# Tuning a nanobody against a helical face of a YCII-related protein

A phenylalanine stood out as the only aromatic residue in this binding site, a mostly helical surface otherwise rich in polar and charged side chains. The target was a YCII-related domain-containing protein from Nocardiaceae (possibly just one domain of it), and the binder was a nanobody (VHH).

Target sequence: MFVISSTYTRPLERGETVVTEHLAFLDQCYDAGRFIASGPRHPFTGGLIIARGDDENEVRALMGNDPMVREGVAHYDYLHFHPSRAVHPDLVES

Starting nanobody: QVQLVETGGGLVQPGGSLRLSCTASGFTVGDNFMTWYRQAPGKQRELVAVISNIGGRTNYTDSVRGRFTISRDNTKNMVYLQMNSLKPEDTAVYYCNVLGGKSWGQGTQVTVSS

The predicted pose of the binder on its target:
Amino acid sequence: MFVISSTYTRPLERGETVVTEHLAFLDQCYDAGRFIASGPRHPFTGGLIIARGDDENEVRALMGNDPMVREGVAHYDYLHFHPSRAVHPDLVES
Amino acid sequence: QVQLVETGGGLVQPGGSLRLSCTASGFTVGDNFMTWYRQAPGKQRELVAVISNIGGRTNYTDSVRGRFTISRDNTKNMVYLQMNSLKPEDTAVYYCNVLGGKSWGQGTQVTVSS
Repeated sequence: MFVISSTYTRPLERGETVVTEHLAFLDQCYDAGRFIASGPRHPFTGGLIIARGDDENEVRALMGNDPMVREGVAHYDYLHFHPSRAVHPDLVES
Repeated sequence: QVQLVETGGGLVQPGGSLRLSCTASGFTVGDNFMTWYRQAPGKQRELVAVISNIGGRTNYTDSVRGRFTISRDNTKNMVYLQMNSLKPEDTAVYYCNVLGGKSWGQGTQVTVSS
């Protein structure tokens, strides 16, 4: 599983086309069960995504479909971890 | 060089059907989230449908859900939009792209009129 931290390269406004397209990307990833949770970081300099996967190269390829990555308005950092405890038992890796 | 060629538009009556095709070159359709957008006169280009590269999952804007079906053929590097039960409000130029792409084809005109 991955913690994906985004950092904005510039301020973003809610009405921007890239934001709307990013939300469509998130919807697809949630519907496919690839994302567990996501949201803005505090302070609002970026966001954070909890994503399924065990191959960093595959997760990076998936995130390459994110319009924010394609337009260079967010930089993503990746932390790989193995959940040993979770509220939802399906998140635990044996 | 990215190129996108949309075909299959035309004039139809309300309740009619059309199938749009998109031929992509310069990139691999199967490696990307592919989309259809549309732009009506005097309006912003809007997202209509998405097909992901994650198991071929699809999603649609509310105004077309249940009427339009996005699909793709990765071996031909093509994307399709099956449009059923067409309404006058579906009248627009239709474009395919990668999600968030900035290289556009000429689009294909769909006109739904009584």

Every structure and outcome here was computed, with effects judged by comparing predicted interfaces, and nothing was measured. Numbering runs sequentially along each chain and follows no antibody scheme. Each mutant carried one substitution and was compared with the incumbent, the best design up to that point.

## CDR1 and the edge of CDR2

F33L, in the nanobody's CDR1, came out far behind the starting design in the prediction. F33 had rested against the target's F25, Q28, C29, L62 and N65, and its backbone hydrogen-bonded to N65. With leucine, the model could not place the binder with confidence. Leucine is hydrophobic too, but it is smaller and lacks a flat ring, so it probably could not cover the same patch.

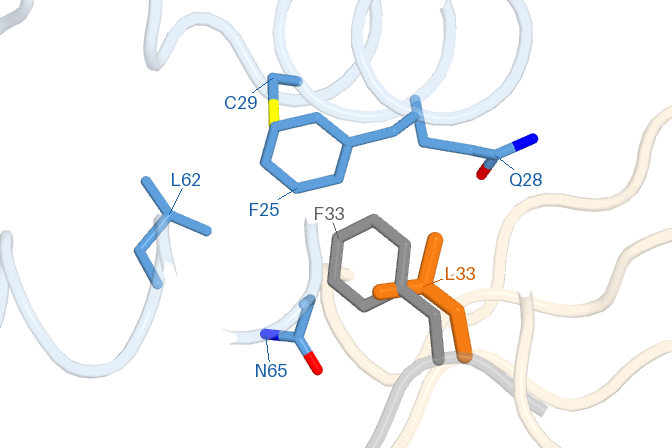
F33L, with the old side chain in gray, the new one in orange, and the target's F25, Q28, C29, L62 and N65 in blue. Only one of the repeated predictions is pictured each time, with dashes for its possible hydrogen bonds; only those that persist from model to model count as bonds in the text.

F33A was also much less likely to bind, by the model, and gave no reliable pose. Alanine keeps the backbone group that bonded to the target's N65 but removes the whole ring. The packing of the side chain therefore seemed to be what the interface relied on.

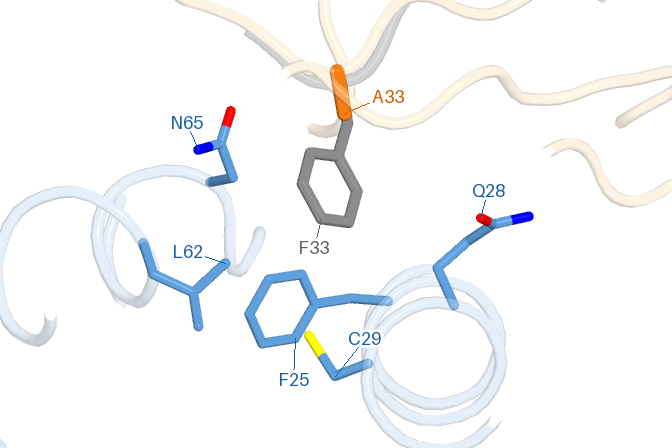
F33A laid onto the earlier design's pose, with the target's F25, Q28, C29, L62 and N65.

N59E, in CDR2, fell far behind in the prediction. The asparagine had only grazed the target's D27, Q28 and D31, yet the glutamate mutant had no dependable docking position. A negative charge beside two aspartates is a plausible cause, since repulsion can act without close contact.

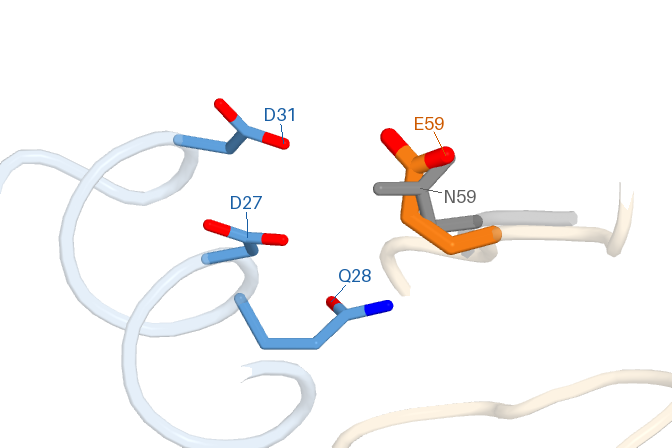
N59E near the target's D27, Q28 and D31.

T28S, in CDR1, came out about level with the incumbent. Neither threonine nor serine made lasting contact with the target, so losing a methyl group here presumably mattered little. The starting design stayed in place.

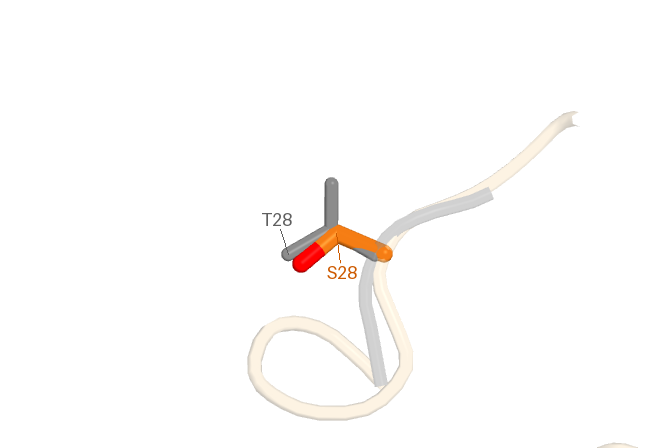
T28S, with no target residue close enough to be drawn.

## CDR3 and the glutamates facing it

G100Y made the nanobody far less likely to bind, by the model. This CDR3 glycine had brushed the target's E21, P67 and R70, and with tyrosine the predicted pose became uncertain. Glycine can fit tight spaces and adopt backbone angles that other residues resist, and either property may have been needed here.

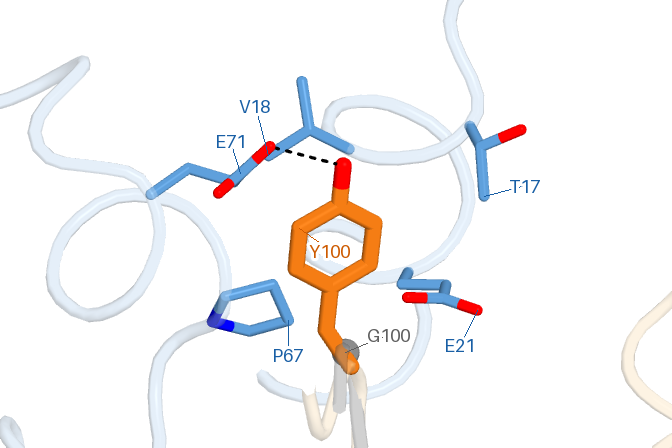
G100Y with the target's T17, V18, E21, P67 and E71.

K102R, also in CDR3, came out ahead in the prediction. The lysine had lain against the target's E71 and formed a salt bridge with it. Arginine kept both interactions and added a salt bridge to the target's E21. Its broad guanidinium group offers hydrogen bonds in several directions, which probably let it engage both glutamates at once. This mutant became the incumbent, and R102 was carried forward.

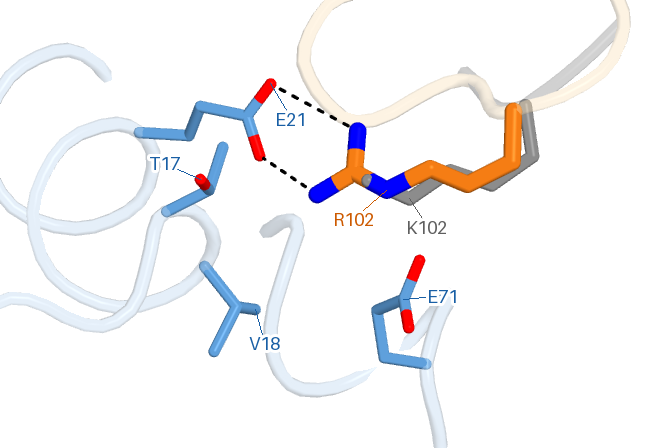
K102R with the target's T17, V18, E21 and E71.

On that background, G100L landed far behind in the prediction. The glycine now lay at the fringe of the target's E21, P67, R70 and E71, and the leucine mutant could not be docked with confidence. Because an aliphatic side chain fared like tyrosine, the trouble did not appear specific to an aromatic ring.

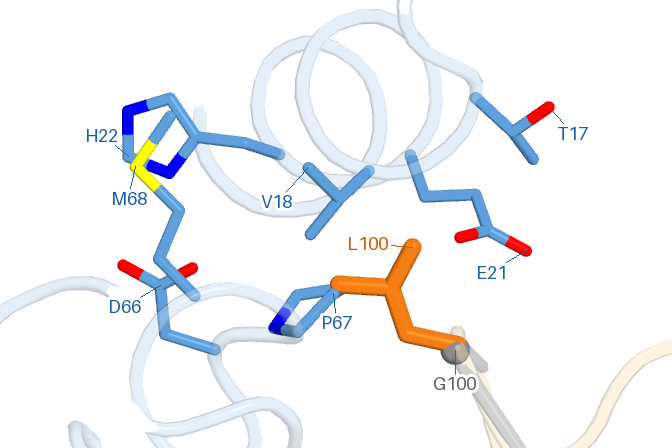
G100L laid onto the earlier design's pose, with the target's T17, V18, E21, H22, D66, P67 and M68.

## CDR2 along the target helix

By the model, S52V was much less likely to bind. The binder's serine had sat against the target's Q28, and with valine no convincing pose emerged. Valine replaces a small polar side chain with a branched, nonpolar one. It may have crowded the glutamine or disturbed the CDR2 loop, but the contacts did not settle which.

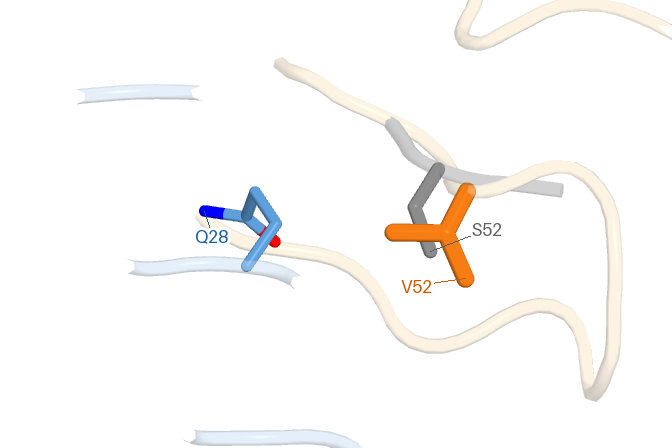
S52V beside the target's Q28.

I54R also trailed the incumbent by a wide margin in the prediction. The isoleucine, in CDR2, had nestled among the target's C29, A32, R34 and L62, while the arginine mutant had no trustworthy placement. That patch is largely nonpolar, and its charged member is positive. A long cationic side chain would probably fit it poorly and be repelled by R34.

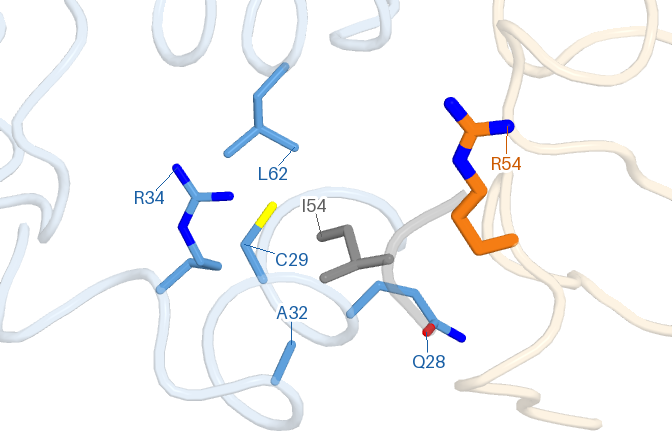
I54R laid onto the earlier design's pose, with the target's Q28, C29, A32, R34 and L62.

With N59D, the nanobody was far less likely to bind, by the model. The binder's N59 had made only glancing contact with the target's Q28 and D31, and the aspartate mutant lost the confident pose. Aspartate is nearly the same size and shape as asparagine, so this was a cleaner test of charge than N59E. Together, the two suggested that an acid was unwelcome near the target's D31.

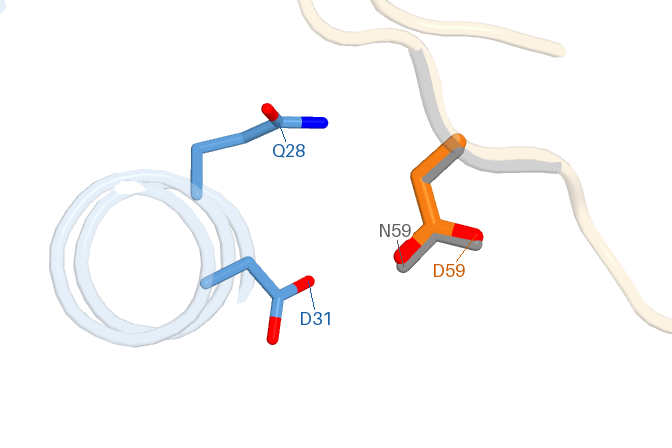
N59D laid onto the earlier design's pose, with the target's Q28 and D31.

## The loops around the target's R70

V98F, in CDR3, came out behind in the prediction. Valine had leaned on the target's R70, and phenylalanine did too, without gaining another partner. Meanwhile the binder's R102 lost its packing against the target's E71. An aromatic ring can stack well on arginine, but here the extra bulk may have shifted CDR3 and cost contact elsewhere.

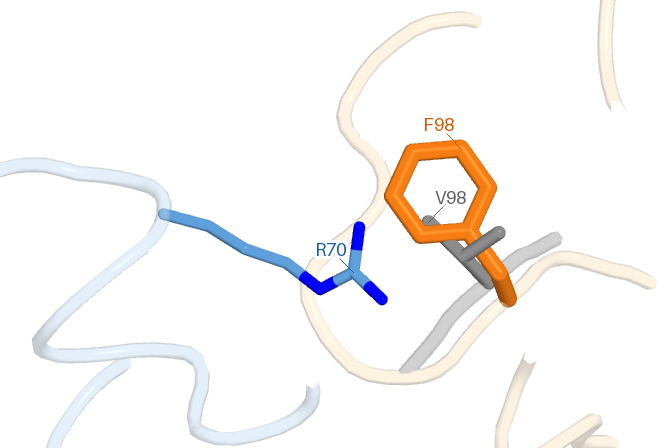
V98F beside the target's R70.

N32W, in CDR1, left the binder much less likely to bind, by the model. In the incumbent, N32 hydrogen-bonded to the target's R70. Tryptophan lost that bond and only skimmed N65 and R70. Asparagine's side-chain oxygen can accept a hydrogen bond from arginine, whereas tryptophan has no equivalent acceptor, and its large ring apparently found little to pack against in return.

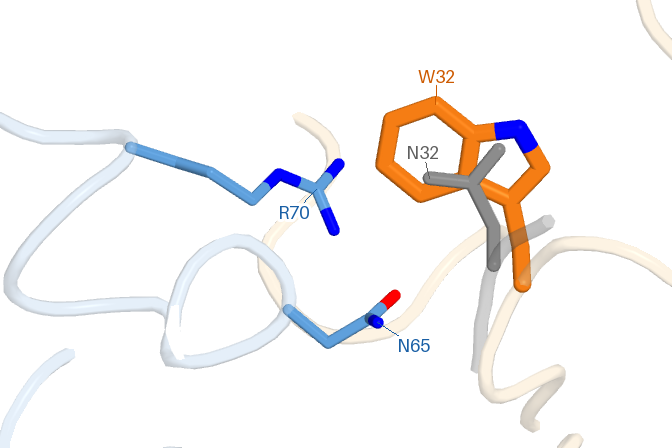
N32W with the target's N65 and R70.

G100A came out far behind in the prediction. Where glycine had lightly met the target's E21, P67, R70 and E71, adding just a methyl group left the model without a secure pose. The earlier losses at this position were therefore unlikely to be a matter of large side chains alone.

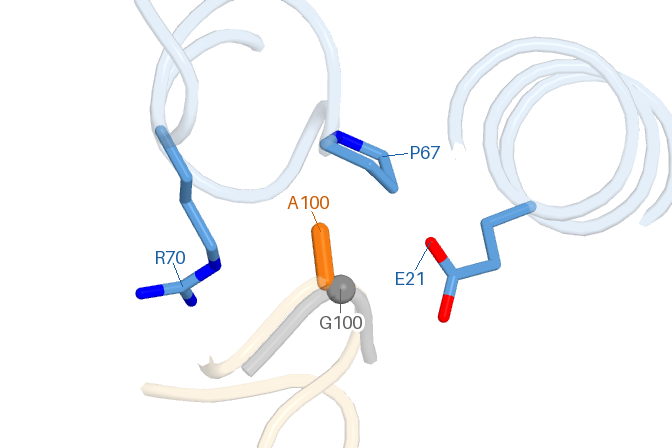
G100A laid onto the earlier design's pose, with the target's E21, P67 and R70.

For G100S, too, binding was far less likely by the model. Serine is small and could in principle hydrogen-bond to the nearby target glutamates, but the glycine's faint contacts again gave way to an unresolved pose. Polarity did not seem to make up for adding a side chain.

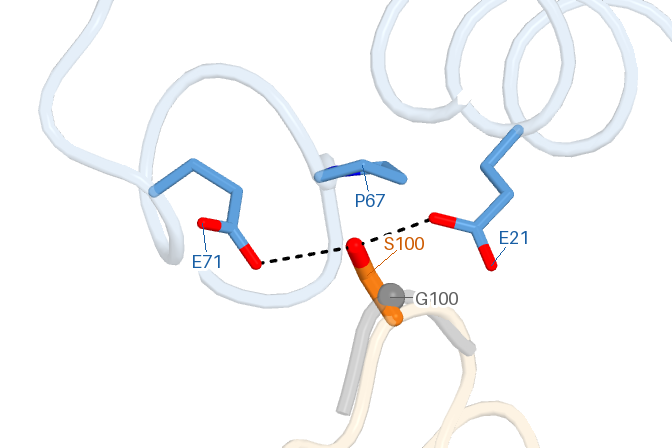
G100S with the target's E21, P67 and E71.

## Side chains in CDR2 and CDR3

The prediction put I54F behind the incumbent. Phenylalanine touched the same target residues as isoleucine had: C29, A32, R34 and L62. Nearby, the binder's V50 gained a backbone hydrogen bond to the target's Q28, while the binder's S52 lost its packing on that residue. The ring thus seemed to rearrange CDR2 without a net benefit. The loss was milder than with arginine, consistent with a patch that preferred a nonpolar group, ideally a compact one.

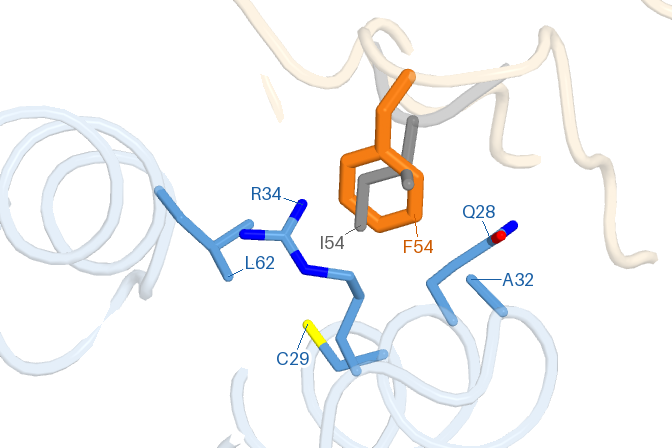
I54F with the target's Q28, C29, A32, R34 and L62.

G100R ended up far behind in the prediction. The glycine's marginal neighbors included the target's E21 and E71, potential partners for a positive charge, but the arginine mutant could not be positioned reliably. Aromatic, aliphatic, small, polar and basic replacements had now all fared alike. The simplest inference was that CDR3 needed glycine's backbone freedom or its lack of a side chain.

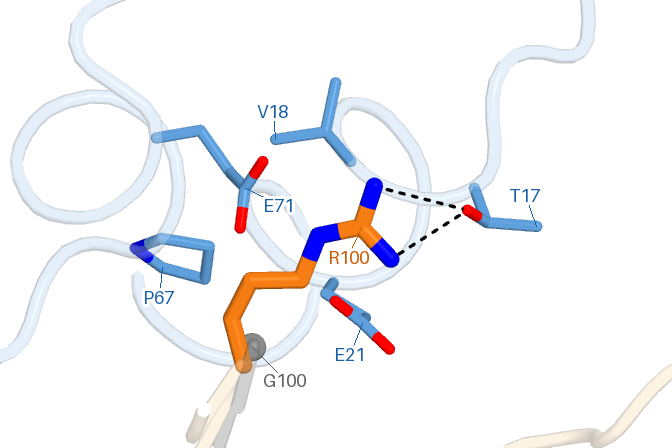
G100R with the target's T17, V18, E21, P67 and E71.

R57T, in CDR2, was more likely to bind, by the model. Arginine had hydrogen-bonded to the backbone of the target's D31 and packed against D31 and A32. Threonine kept that packing and exchanged the hydrogen bond for one to the target's Q28. The backbone of the binder's neighboring T58 also gained a hydrogen bond to Q28. The shorter side chain may have let this stretch of CDR2 settle against the glutamine. Arginine might look like the natural partner for an aspartate, but it had made no salt bridge here. The mutant became the incumbent, carrying T57 along with R102.

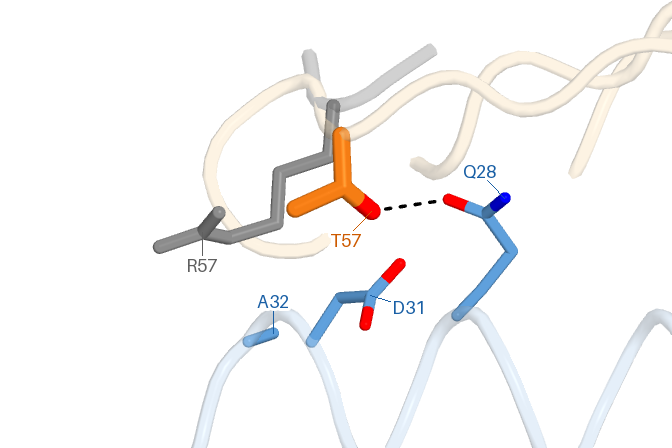
R57T with the target's Q28, D31 and A32.

## The patch around the target's F25

F33Y came out far behind in the prediction. The binder's F33 had kept its contacts with the target's F25, Q28, C29, L62 and N65, but the tyrosine mutant yielded no credible pose. Tyrosine adds only a hydroxyl, which may have clashed or been buried without a partner. Taken with leucine and alanine, this suggested a snug, nonpolar fit for phenylalanine in particular.

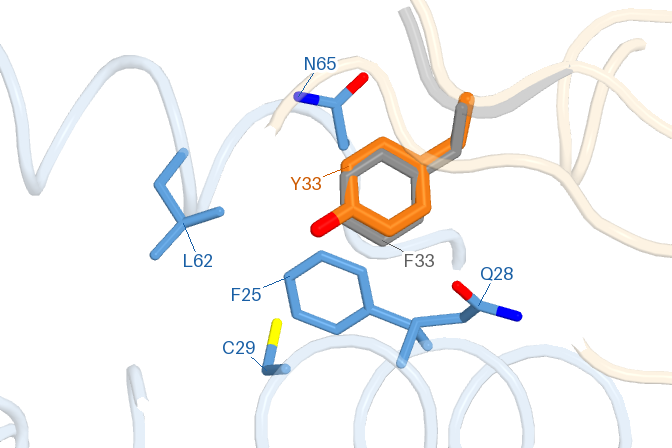
F33Y with the target's F25, Q28, C29, L62 and N65.

## The interface as a whole

The best design combined K102R and R57T. It came out far ahead of the starting nanobody in the prediction, although the model was only moderately confident in its interface.

Final nanobody: QVQLVETGGGLVQPGGSLRLSCTASGFTVGDNFMTWYRQAPGKQRELVAVISNIGGTTNYTDSVRGRFTISRDNTKNMVYLQMNSLKPEDTAVYYCNVLGGRSWGQGTQVTVSS

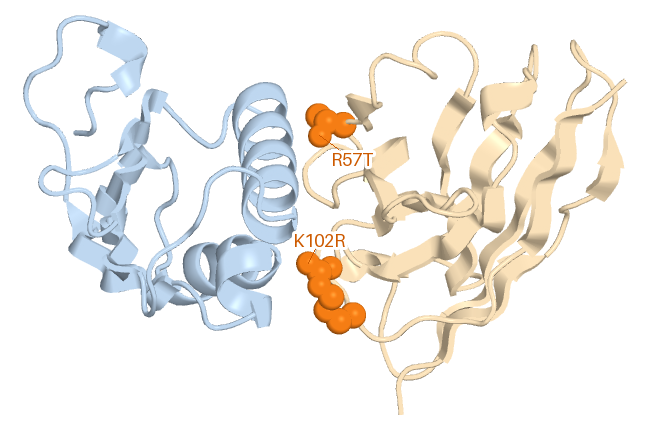
The whole final complex, with the target in pale blue, the binder in pale orange, and the side chains that differ from the start as orange spheres.

The predictions favored a nonpolar core, with the binder's F33 on the target's F25, C29 and L62, and the compact I54 against C29, A32 and L62. The binder's L99 extended that core over the target's A24, F25 and P67, though it was never varied.

Around the core, they favored well-matched polar groups. The target's Q28 took hydrogen bonds from the binder's T57 and the backbone of T58, with V50 and the small S52 packed beside it. The target's E21 and E71 were best served by arginine at binder position 102, and the untested framework residue Y37 also hydrogen-bonded to E21. The target's R70 paired with the binder's N32 and the backbone of L99, with V98 alongside.

On the binder, the predictions argued against any tested replacement of F33 or G100, an acid at 59, arginine at 54, valine at 52, and large rings at 32, 54 or 98. The modelled gains came from refining polar contacts at the rim while leaving the nonpolar core and the CDR3 glycine at 100 intact.